Side-chain edits in a minibinder against FliS

The target is FliS from Pseudomonadota, a flagellar secretion chaperone that binds flagellin before its export. The site spans several of its helices and adjoining loops, and mixes nonpolar patches with charged residues. The binder has 83 residues and four helices. Nothing here is measured: the structures are models, and every effect on binding is a computed judgment of the modelled interface.

Target sequence: MFATAVRSSTSLYQRQAGAYNQVAVSTGVGGASAHGLIGMLYDGLMESMAQARGAMRSKSVDAKHRAIRRALAIVDDGLRAGLNLEAGGQLAAGLNDLYAYVTLRLTHANLHNDESAIDECVRLIEPLRSAWAQIGDQAPI

Starting binder sequence: SPRKELEELASRLFSDAGNEEKAKKLLKDFEDDDDDDEEYIEEIIEKEEEKFEEIKDKKPNLPENVQLIQQQIIKAFRKAAKS

Structure prediction before any mutation:
């Protein structure tokens, strides 16, 4: 717990989190906040997987563990925990199954330093992120 | 209408302010508790492997079906985007 105090006030993570919060709050009128939050979680997941791949290549075990932990938390605590399986029907059930598979593959990649498992997760998630972003790209007229 | 379907889907996926708090927490927490991070990851790995083995018993085709599931999700997202 004391280690959280070493986080610098200019850390990139705090700046990104602040920007995300300001954008989500300031543009939340009209219900787009939930869509924007899911998009941010997809973006964070993609970033974490890229960081894990880079950490594997540079043989930085600590950076790999942090990146994989962040990716797993985004999938489990962000994306999957937000699913309403009854209201979302088969779409939510499919998302839940996809996310469960991704957590297994990310865990496997971490344990075995298996970049191909990361690449598989990227192939599964990036098209979802892109298609989700295109929904929000309906420009206000 | 497709726009209402999108709003209902987004609301069901992220229906409350707890999702905003989770997003903030997810971005912050990984610089905390370095010793706990390693134990936490190992615990997650063990539990996810056990869950996947159970899923393989109940849904033995999930690894084979994941790309089909993904394509169905993408199709649904793109359908909503065209509306």
């Amino acid at each position: 717990m004391f280690a959280t105090a070493v986080r610098s006030s200019t850390s990139l993570y705090q700046r990104q989190a602040g920007a995300y919060n300001q954008v989500a709050v300031s543009t939340g009128v009209g219900g787009a906040s939930a869509h924007g939050l899911i998009g941010m979680l997809y973006d964070g997941l993609m970033e974490s997987m890229a960081q894990a791949r880079g950490a594997m290549r540079s043989k930085s075990v600590d950076a790999k563990h942090r990146a994989i932990r962040r990716a797993l938390a985004i999938v489990d605590d962000g994306l999957r925990a937000g699913l309403n399986l009854e209201a979302g029907g088969q779409l939510a059930a499919g998302l839940n199954d996809l996310y469960a598979y991704v957590t297994l593959r990310l865990t496997h990649a971490n344990l075995h330093n298996d970049e191909s498992a990361i690449d598989e997760c990227v192939r599964l998630i990036e098209p979802l992120r892109s298609a989700w972003a295109q929904i929000g790209d309906q420009a206000p007229i | 209408s497709p726009r209402k379907e999108l709003e209902e889907l987004a609301s069901r996926l992220f229906s409350d302010a707890g999702n905003e708090e989770k997003a903030k927490k997810l971005l912050k927490d990984f610089e905390d508790d370095d010793d706990d991070d390693e134990e936490y990851i190992e615990e997650i790995i063990e539990k996810e492997e056990e869950k996947f083995e159970e899923i393989k018993d109940k849904k033995p085709n999930l690894p084979e079906n994941v790309q089909l599931i993904q394509q169905q999700i993408i199709k649904a997202f793109r359908k909503a985007a065209k509306s």

Edited residues belong to the binder, and their contact partners belong to the target. Each trial modifies the current lead, initially the starting binder, and is compared with it.

Trial 1 combines Glu31Leu and Gln70Tyr. Glu31 has no steady contact, while Gln70 hydrogen-bonds to the backbone of Arg123 and Leu124 and packs against Leu124 and Leu128. The pair is predicted to be strongly affinity-reducing and is dropped. The complex can no longer be modelled with confidence. Tyrosine may fit poorly in the amide's place, but neither edit is isolated here.

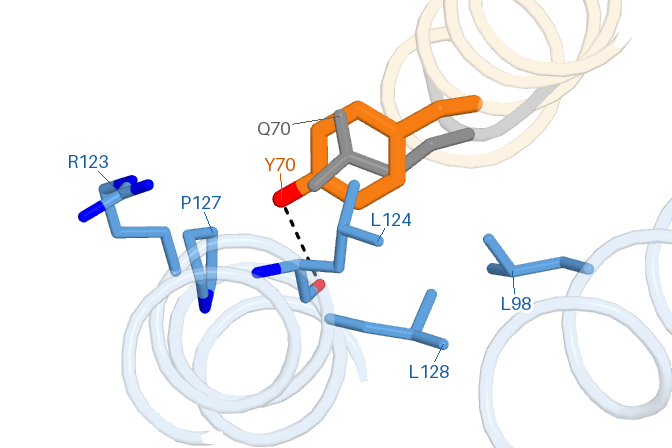
Gln70Tyr near target Arg123, Leu124 and Leu128, with the old side chain gray, the new one orange and target residues blue. Each close-up shows one of several predicted models, with close polar atoms joined by dashes; the text goes by what most predictions agree on, which may be fewer bonds.

Trial 2 makes Ala10Thr in helix 1, where alanine touches Trp132. Following this edit, the binder is predicted to bind more strongly, and it becomes the current lead. Thr10 packs against Ile38, and binder Leu9 gains contacts with Leu83, Asn84 and Ala92. The larger, branched side chain probably seats the helix better.

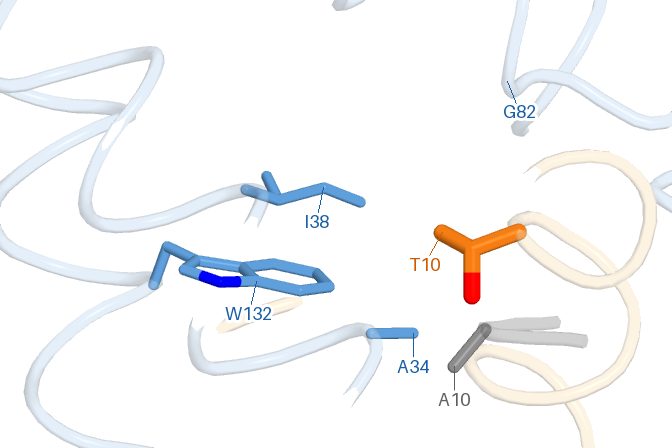
Ala10Thr near target Ile38 and Trp132, with the old binder overlaid on the new pose.

Trial 3 makes Glu31Leu alone, at a helix 2 position without a steady partner. This binder should, by prediction, bind less avidly than the current lead and is set aside. Leu31 reaches Val25, but binder Ile45 loses Leu111. The decline is milder than in trial 1, suggesting that Gln70Tyr added to that loss.

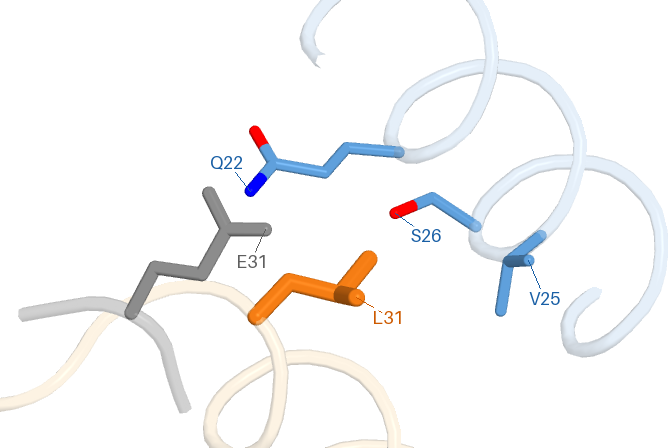
Glu31Leu near target Gln22, Val25 and Ser26, with the old binder overlaid on the new pose.

Trial 4 combines Arg3Leu, Leu27Trp, Ile73Val and Ile74Gln. Arg3 hydrogen-bonds to Gln138 and the Ile135 backbone, and Leu27 touches Met40 and Leu41. Ile73 lies against Leu91, Leu95, Leu98 and Leu128, and Ile74 against Pro127 and Leu128. The set is predicted to be strongly affinity-reducing and is discarded. The pose shifts, Leu3 lacks the hydrogen bonds, Trp27 loses Leu41 and Val73 loses Leu98. Gln74 keeps its partners but brings a polar group to a nonpolar patch. Any of these could contribute.

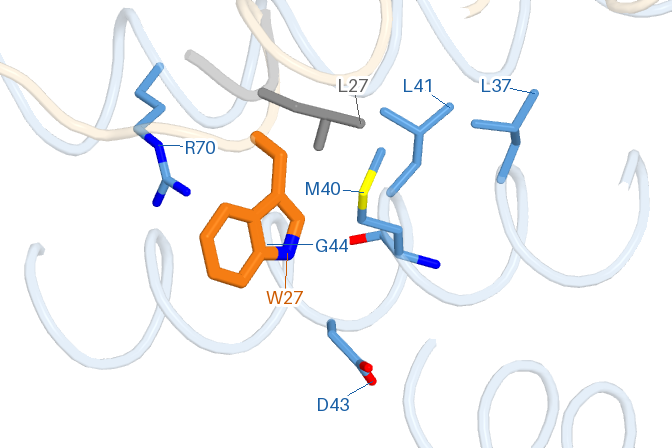
Leu27Trp near target Leu37, Met40 and Leu41.

Trial 5 pairs Asp16Ser, at a loop position with no steady contact, with Leu26Phe, where leucine touches Ala73 and Asp77. Following these edits, predicted binding is weaker, and the lead stands. Ser16 also lacks a partner, while Phe26 meets Leu41 and Ile74 in a shifted pose. The ring may need more room than the original pose allows.

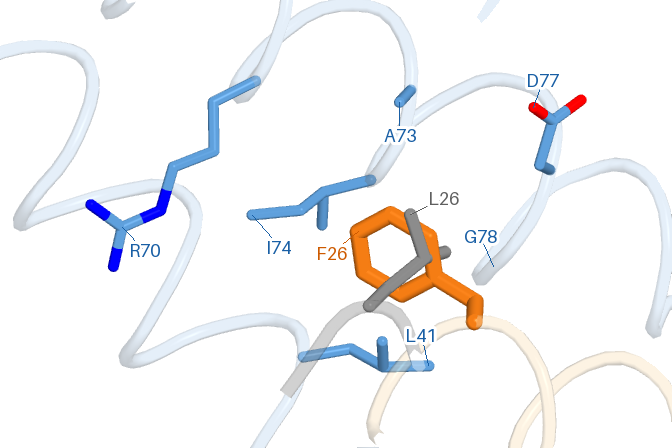
Leu26Phe near target Leu41, Ala73, Ile74 and Asp77.

Trial 6 makes Arg12Gln, replacing a helix 1 residue that rests on Leu83 and Asn84. The variant is expected to bind less avidly than the current lead and is not kept. Gln12 only grazes Asn84, perhaps because the shorter side chain covers less of the target loop.

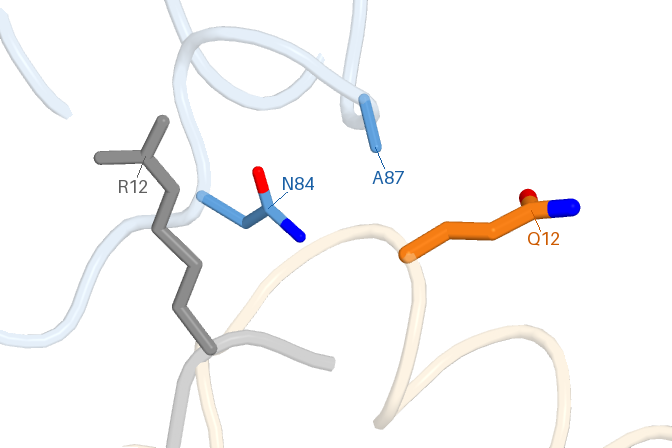
Arg12Gln near target Asn84 and Ala87, with the old binder overlaid on the new pose.

Trial 7 combines Arg12Lys, Ser15Gly, Glu48Lys and Glu50Lys. Arg12 touches Leu83 and Asn84, while Ser15 and Glu50 have no steady partners. Glu48, in helix 3, hydrogen-bonds to Thr103 and touches Thr107 but lies near the like charge of Asp76. The set is predicted to be affinity-enhancing, and all four edits are carried forward. In a shifted pose, Lys48 forms salt bridges with Asp76 and Asp77. Lys12 and Gly15 make backbone hydrogen bonds with Asn84 and Gly82, respectively, and Lys50 stays free. Turning repulsion into attraction plausibly helps, although its share is unresolved.

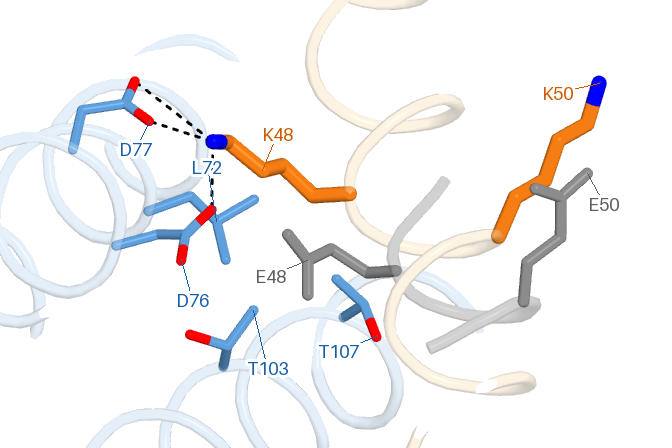
Glu48Lys and Glu50Lys, shown with target Leu72, Asp76 and Asp77.

Trial 8 combines Glu20Ala, Leu26Phe, Tyr40His and Lys51Glu. Glu20 touches Ala34 and Leu37, Leu26 touches Ala73 and Ile74, and Tyr40 brushes Arg69. Lys51 forms a salt bridge with Asp76 but sits near Arg80. Following these edits, modelled binding is weaker, and none is kept. Ala20 and His40 make little or no contact, Phe26 spreads over more of the target, and Glu51 pairs with Arg80 while approaching Asp76. Binder Asp33 and Asp36 lose their salt bridges to Arg70 and Arg69, which may outweigh the added packing.

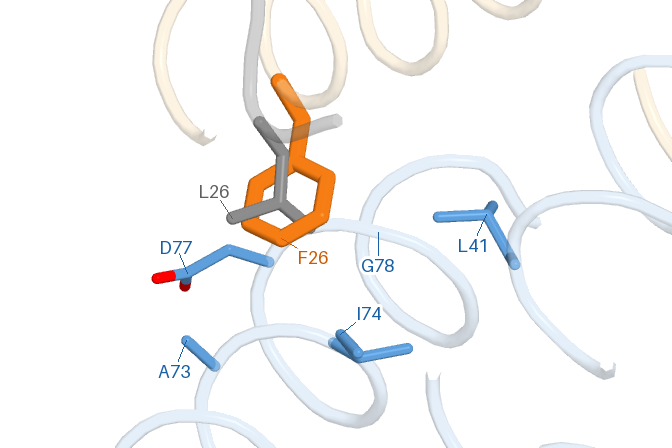
Leu26Phe near target Leu41, Ala73, Ile74, Asp77 and Gly78.

Trial 9 combines Gly15Val, Ile45Val, Ala81Gly and Ser83Pro. Gly15 bonds to the Gly82 backbone, and Ile45 packs against His65, Ile68, Arg69 and Leu72. Ala81 touches Gln134 and Ile135, and Ser83 is free. This binder is expected to bind less avidly than the current lead, which stands. Val15 keeps the backbone bond and Pro83 stays free, but Val45 moves to Thr107 and Leu111, and Gly81 scarcely reaches the target. Trimming these last two side chains may loosen helices 3 and 4.

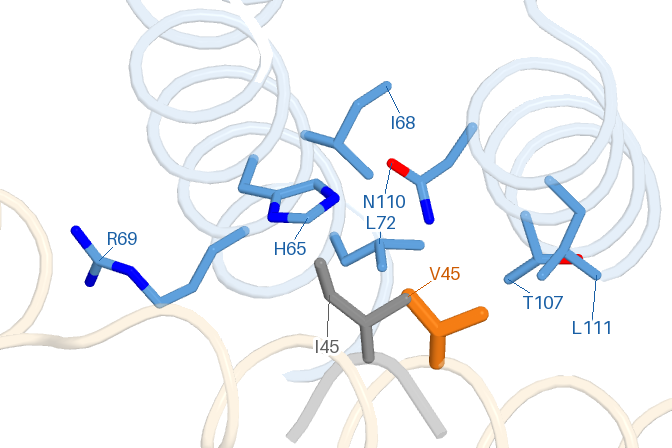
Ile45Val near target His65, Leu72, Thr107 and Leu111.

Trial 10 combines Leu27Met, Tyr40Arg, Glu42Asp and Phe52His. Leu27 touches Met40 and Leu41, Tyr40 grazes Arg69, Glu42 touches His65, and Phe52 rests on Thr103 and Leu104. The set is predicted to be affinity-reducing and is dropped. His52 adds a hydrogen bond to Thr103, but Met27 loses Leu41, and Arg40 and Asp42 lack steady partners. The salt bridges to target Arg69 and Arg70 disappear again, possibly because Arg40 brings positive charge near that basic patch.

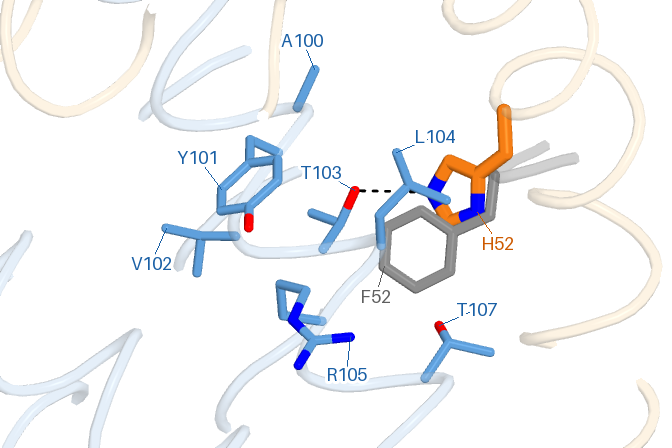
Phe52His near target Thr103, Leu104 and Thr107.

Trial 11 pairs Glu54Ile, at a position without steady contact, with Ala80Val, where alanine touches Ile135. Following these edits, predicted binding is about as strong as before, and the lead is unchanged. Ile54 stays free and Val80 keeps the same partner, so the added nonpolar surface apparently finds little to cover.

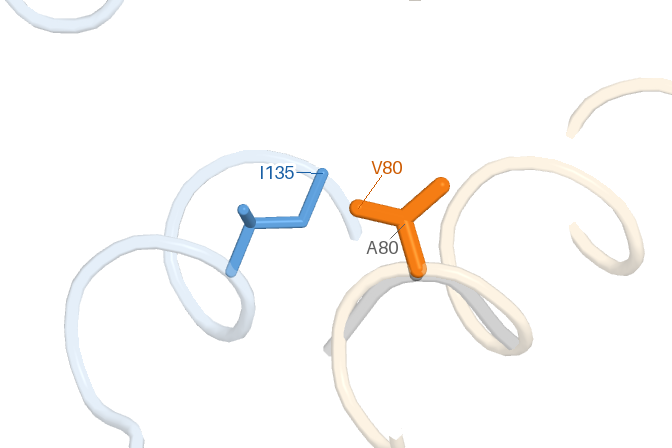
Ala80Val beside target Ile135.

Trial 12 pairs Asn19Ile with Ala81Leu. Asn19, in helix 2, touches Gly82 and hydrogen-bonds to its backbone, while Ala81, in helix 4, touches Gln134 and Ile135. The variant is expected to bind more avidly than the current lead and replaces it. Ile19 gives up the hydrogen bond but packs against Ile38 and Gly82, and Leu81 rests on Ile135. Larger aliphatic groups plausibly suit these isoleucine surfaces, though either edit could supply the gain.

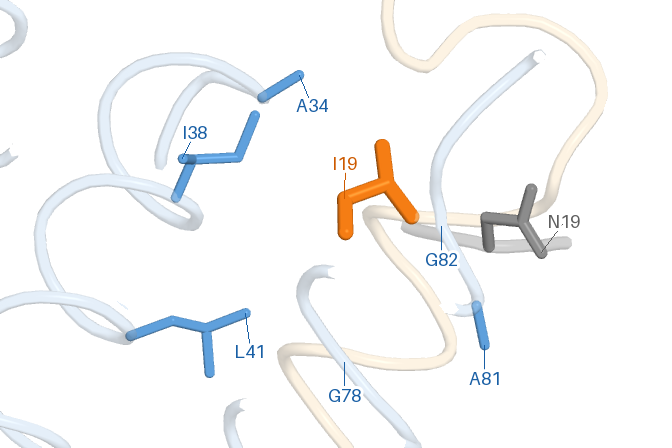
Asn19Ile near target Ile38 and Gly82.

Trial 13 combines Thr10Val, Lys12Met, Lys48Tyr and Val66Ala. Thr10 touches Ala34 and Trp132, and Lys12 touches Gly88. Lys48 lies on Leu72 and pairs with Asp76 and Asp77, while Val66 touches Leu98, Tyr101 and Leu124. The set is predicted to be roughly affinity-neutral and is not adopted. Val10 meets His35 and Trp132, Met12 makes only glancing contacts, and Ala66 loses Leu98. Tyr48 gives up the salt bridges and packs against Leu72 and Asp76. The charge at 48 may therefore be dispensable, or other changes may compensate.

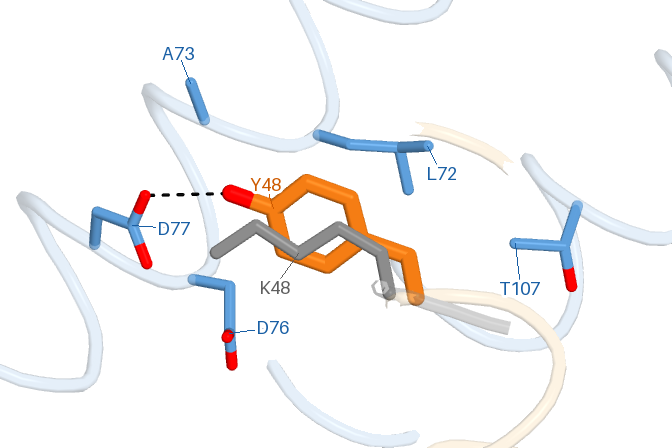
Lys48Tyr near target Leu72, Asp76 and Asp77.

Trial 14 pairs Ile55Leu with Arg78Leu. Ile55, in helix 3, rests on Ala100 and Leu104, and Arg78, in helix 4, only brushes Ala131 and Gln134. Following these edits, predicted binding is stronger, and both are carried forward. Leu55 keeps its partners, Leu78 packs against Ala131 and Gln134, and binder Phe52 gains Arg80 and Ala100. A closer nonpolar fit at either edited position could explain the result.

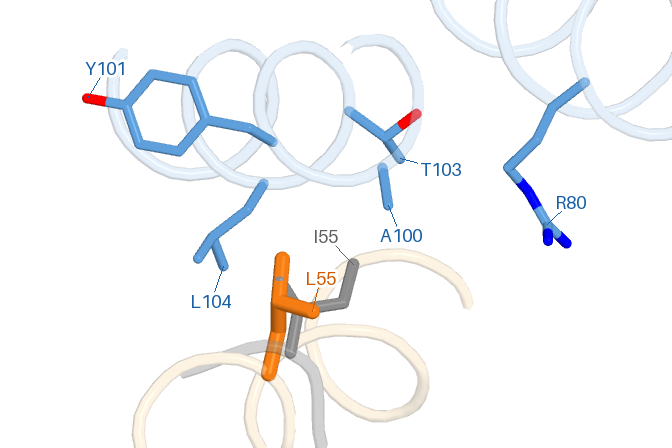
Ile55Leu near target Ala100 and Leu104.

Trial 15 makes Leu26Phe alone, where leucine now touches Ala73. The variant is expected to bind less avidly than the current lead and is dropped. Phe26 meets Asp77 and Gly78, while binder Lys22 loses Ala81 and Gly82, and binder Asp33 loses its salt bridge to Arg70. The bulky ring probably disturbs the seating of helix 2.

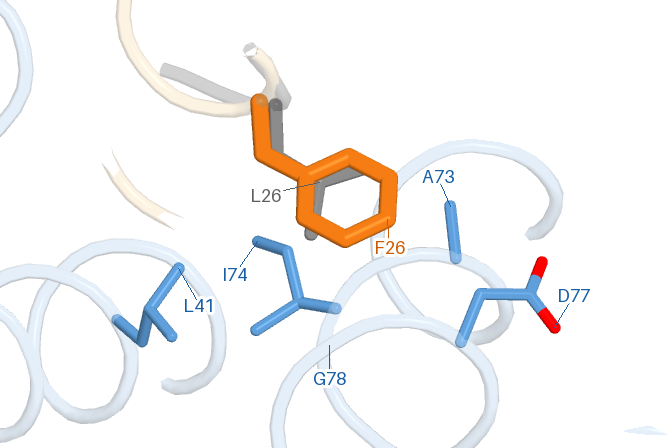
Leu26Phe near target Ala73, Asp77 and Gly78.

Trial 16 pairs Leu26Phe with Phe30Val. Leu26 touches Ala73, and Phe30, one turn away, covers Arg70, Ala73 and Ile74. The pair is predicted to be affinity-reducing and is not kept. Phe26 touches Ala73, Asp77 and Gly78, but Val30 has no steady contact. Shrinking the neighbor apparently sacrifices packing without offsetting the ring's cost.

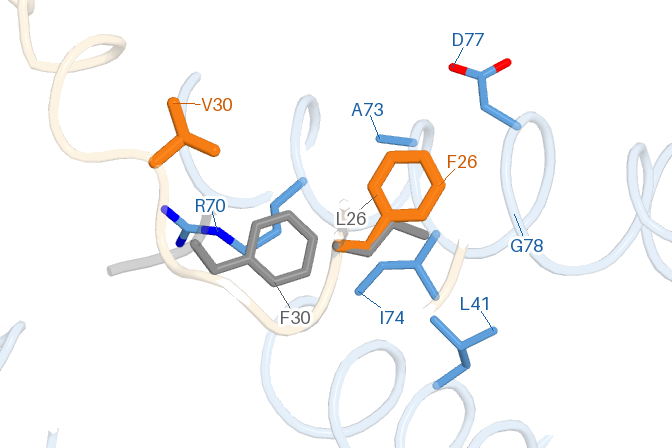
Leu26Phe and Phe30Val near target Arg70, Ala73, Ile74 and Asp77.

Trial 17 pairs Pro2Val with Leu26Phe, whose original residues touch Ala139 and Ala73, respectively. Following these edits, predicted binding is much weaker, and the lead stands. Val2 adds Gln138 and Phe26 packs broadly, yet binder Arg3, Leu6 and Thr10 lose Ile141, Ala139 and Trp132, respectively. The decline exceeds that of Leu26Phe alone, suggesting that proline helps position helix 1.

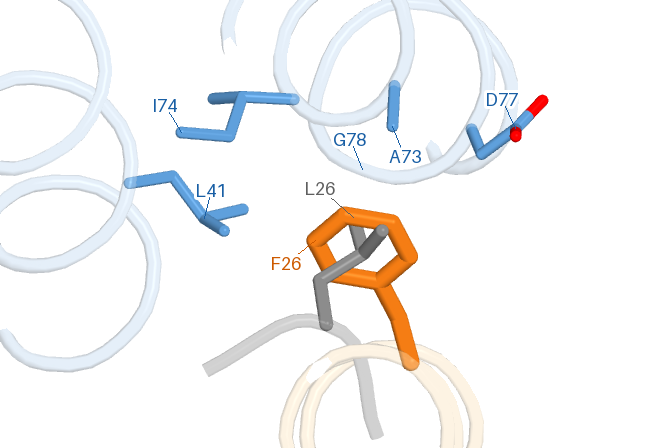
Leu26Phe near target Leu41, Ala73, Ile74, Asp77 and Gly78.

Trial 18 combines Pro2Ile, Leu13Trp, Ile19Gln and Lys28His. Pro2 touches Ala139, and Leu13 bonds to the Asn84 backbone while packing against Leu91, Ala92 and Leu95. Ile19 touches Ile38 and Gly82, and Lys28 is free. This binder is expected to bind far less avidly than the current lead and is discarded. Ile2 and His28 lack partners, Trp13 trades its predecessor's contacts for Ile38, and Gln19 loses Ile38. Tryptophan may be too large for the leucine's site, though the causes cannot be separated.

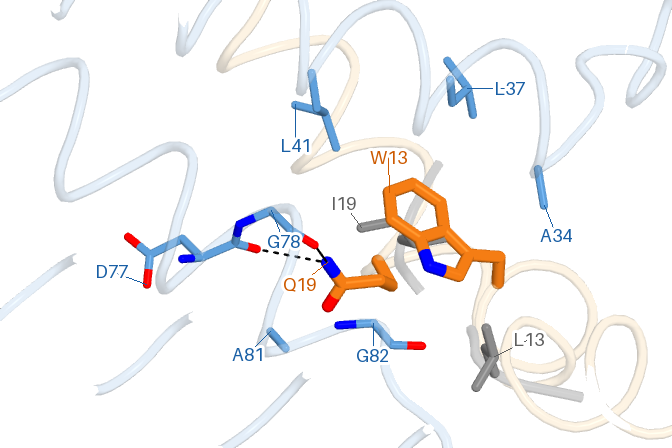
Leu13Trp and Ile19Gln near target Leu37, Leu41 and Gly82, with the old binder overlaid on the new pose.

Trial 19 pairs Lys12Leu with Leu81Phe. Lys12 touches Ala87 and Gly88, and Leu81 touches Ile135 and Gln138. The pair is predicted to be affinity-reducing and is dropped. Leu12 keeps its partners, but Phe81 loses Ile135 and binder Leu78 loses Gln134. The ring may fit poorly at the end of helix 4, although the lost charge at 12 could also matter.

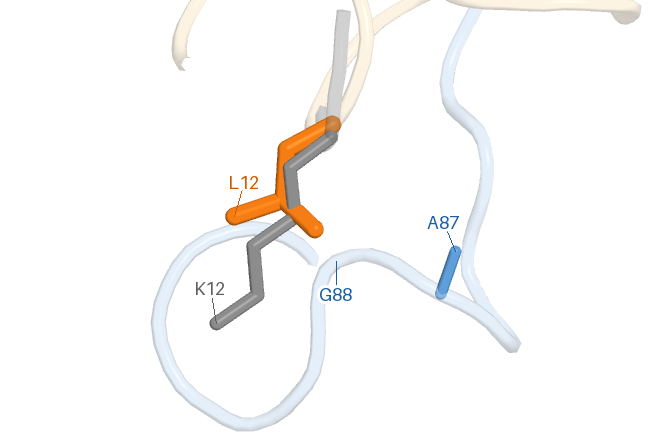
Lys12Leu near target Ala87 and Gly88.

The best design is the lead from trial 14, carrying Ala10Thr, Arg12Lys, Ser15Gly, Asn19Ile, Glu48Lys, Glu50Lys, Ile55Leu, Arg78Leu and Ala81Leu. Its interface is modelled confidently, and its predicted binding is far better than that of the starting binder.

Final binder sequence: SPRKELEELTSKLFGDAGIEEKAKKLLKDFEDDDDDDEEYIEEIIEKKEKKFEELKDKKPNLPENVQLIQQQIIKAFLKALKS

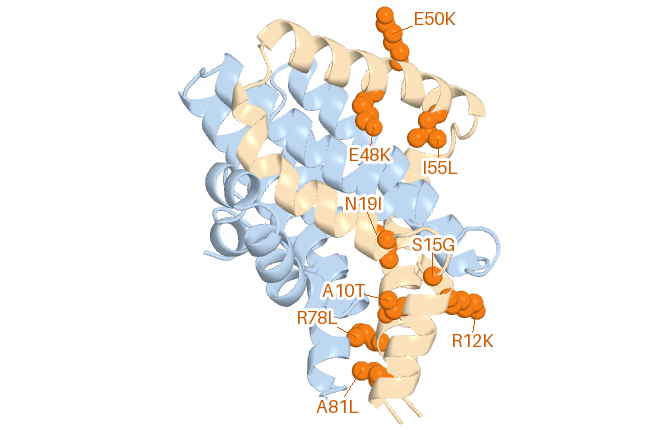
The final complex, with the target pale blue, the binder pale orange and side chains that differ from the start as orange spheres.

The predictions favor a binder with closely fitting nonpolar side chains. Binder Leu13, Ile73 and Phe77 cover the target patch around Leu91 and Leu95, while Phe14, Ile19 and Leu27 cover Ile38, Met40 and Leu41. Binder Phe30 and Ile45 pack along the target helix bearing Arg69 and Arg70. Leucines suit binder positions 55, 78 and 81, facing Leu104, Ala131 and Ile135, though each arrived with another edit. A small branched residue suits binder position 10 beside Trp132, and threonine there is the only gain shown by a single edit.

Among polar contacts, the predictions favor keeping binder Gln70 against the target backbone, Asp33 and Asp36 opposite Arg70 and Arg69, and a long basic residue at 12. Lysine at binder position 48 complements Asp76 and Asp77, although a variant with tyrosine fares about as well. The clearest things to avoid in the binder are phenylalanine at 26, leucine at 31 and glutamine at 12. Evidence from combined edits also argues against replacing its Pro2, trimming its Phe30 or Ile45, and placing aromatic rings at 13, 27, 70 or 81.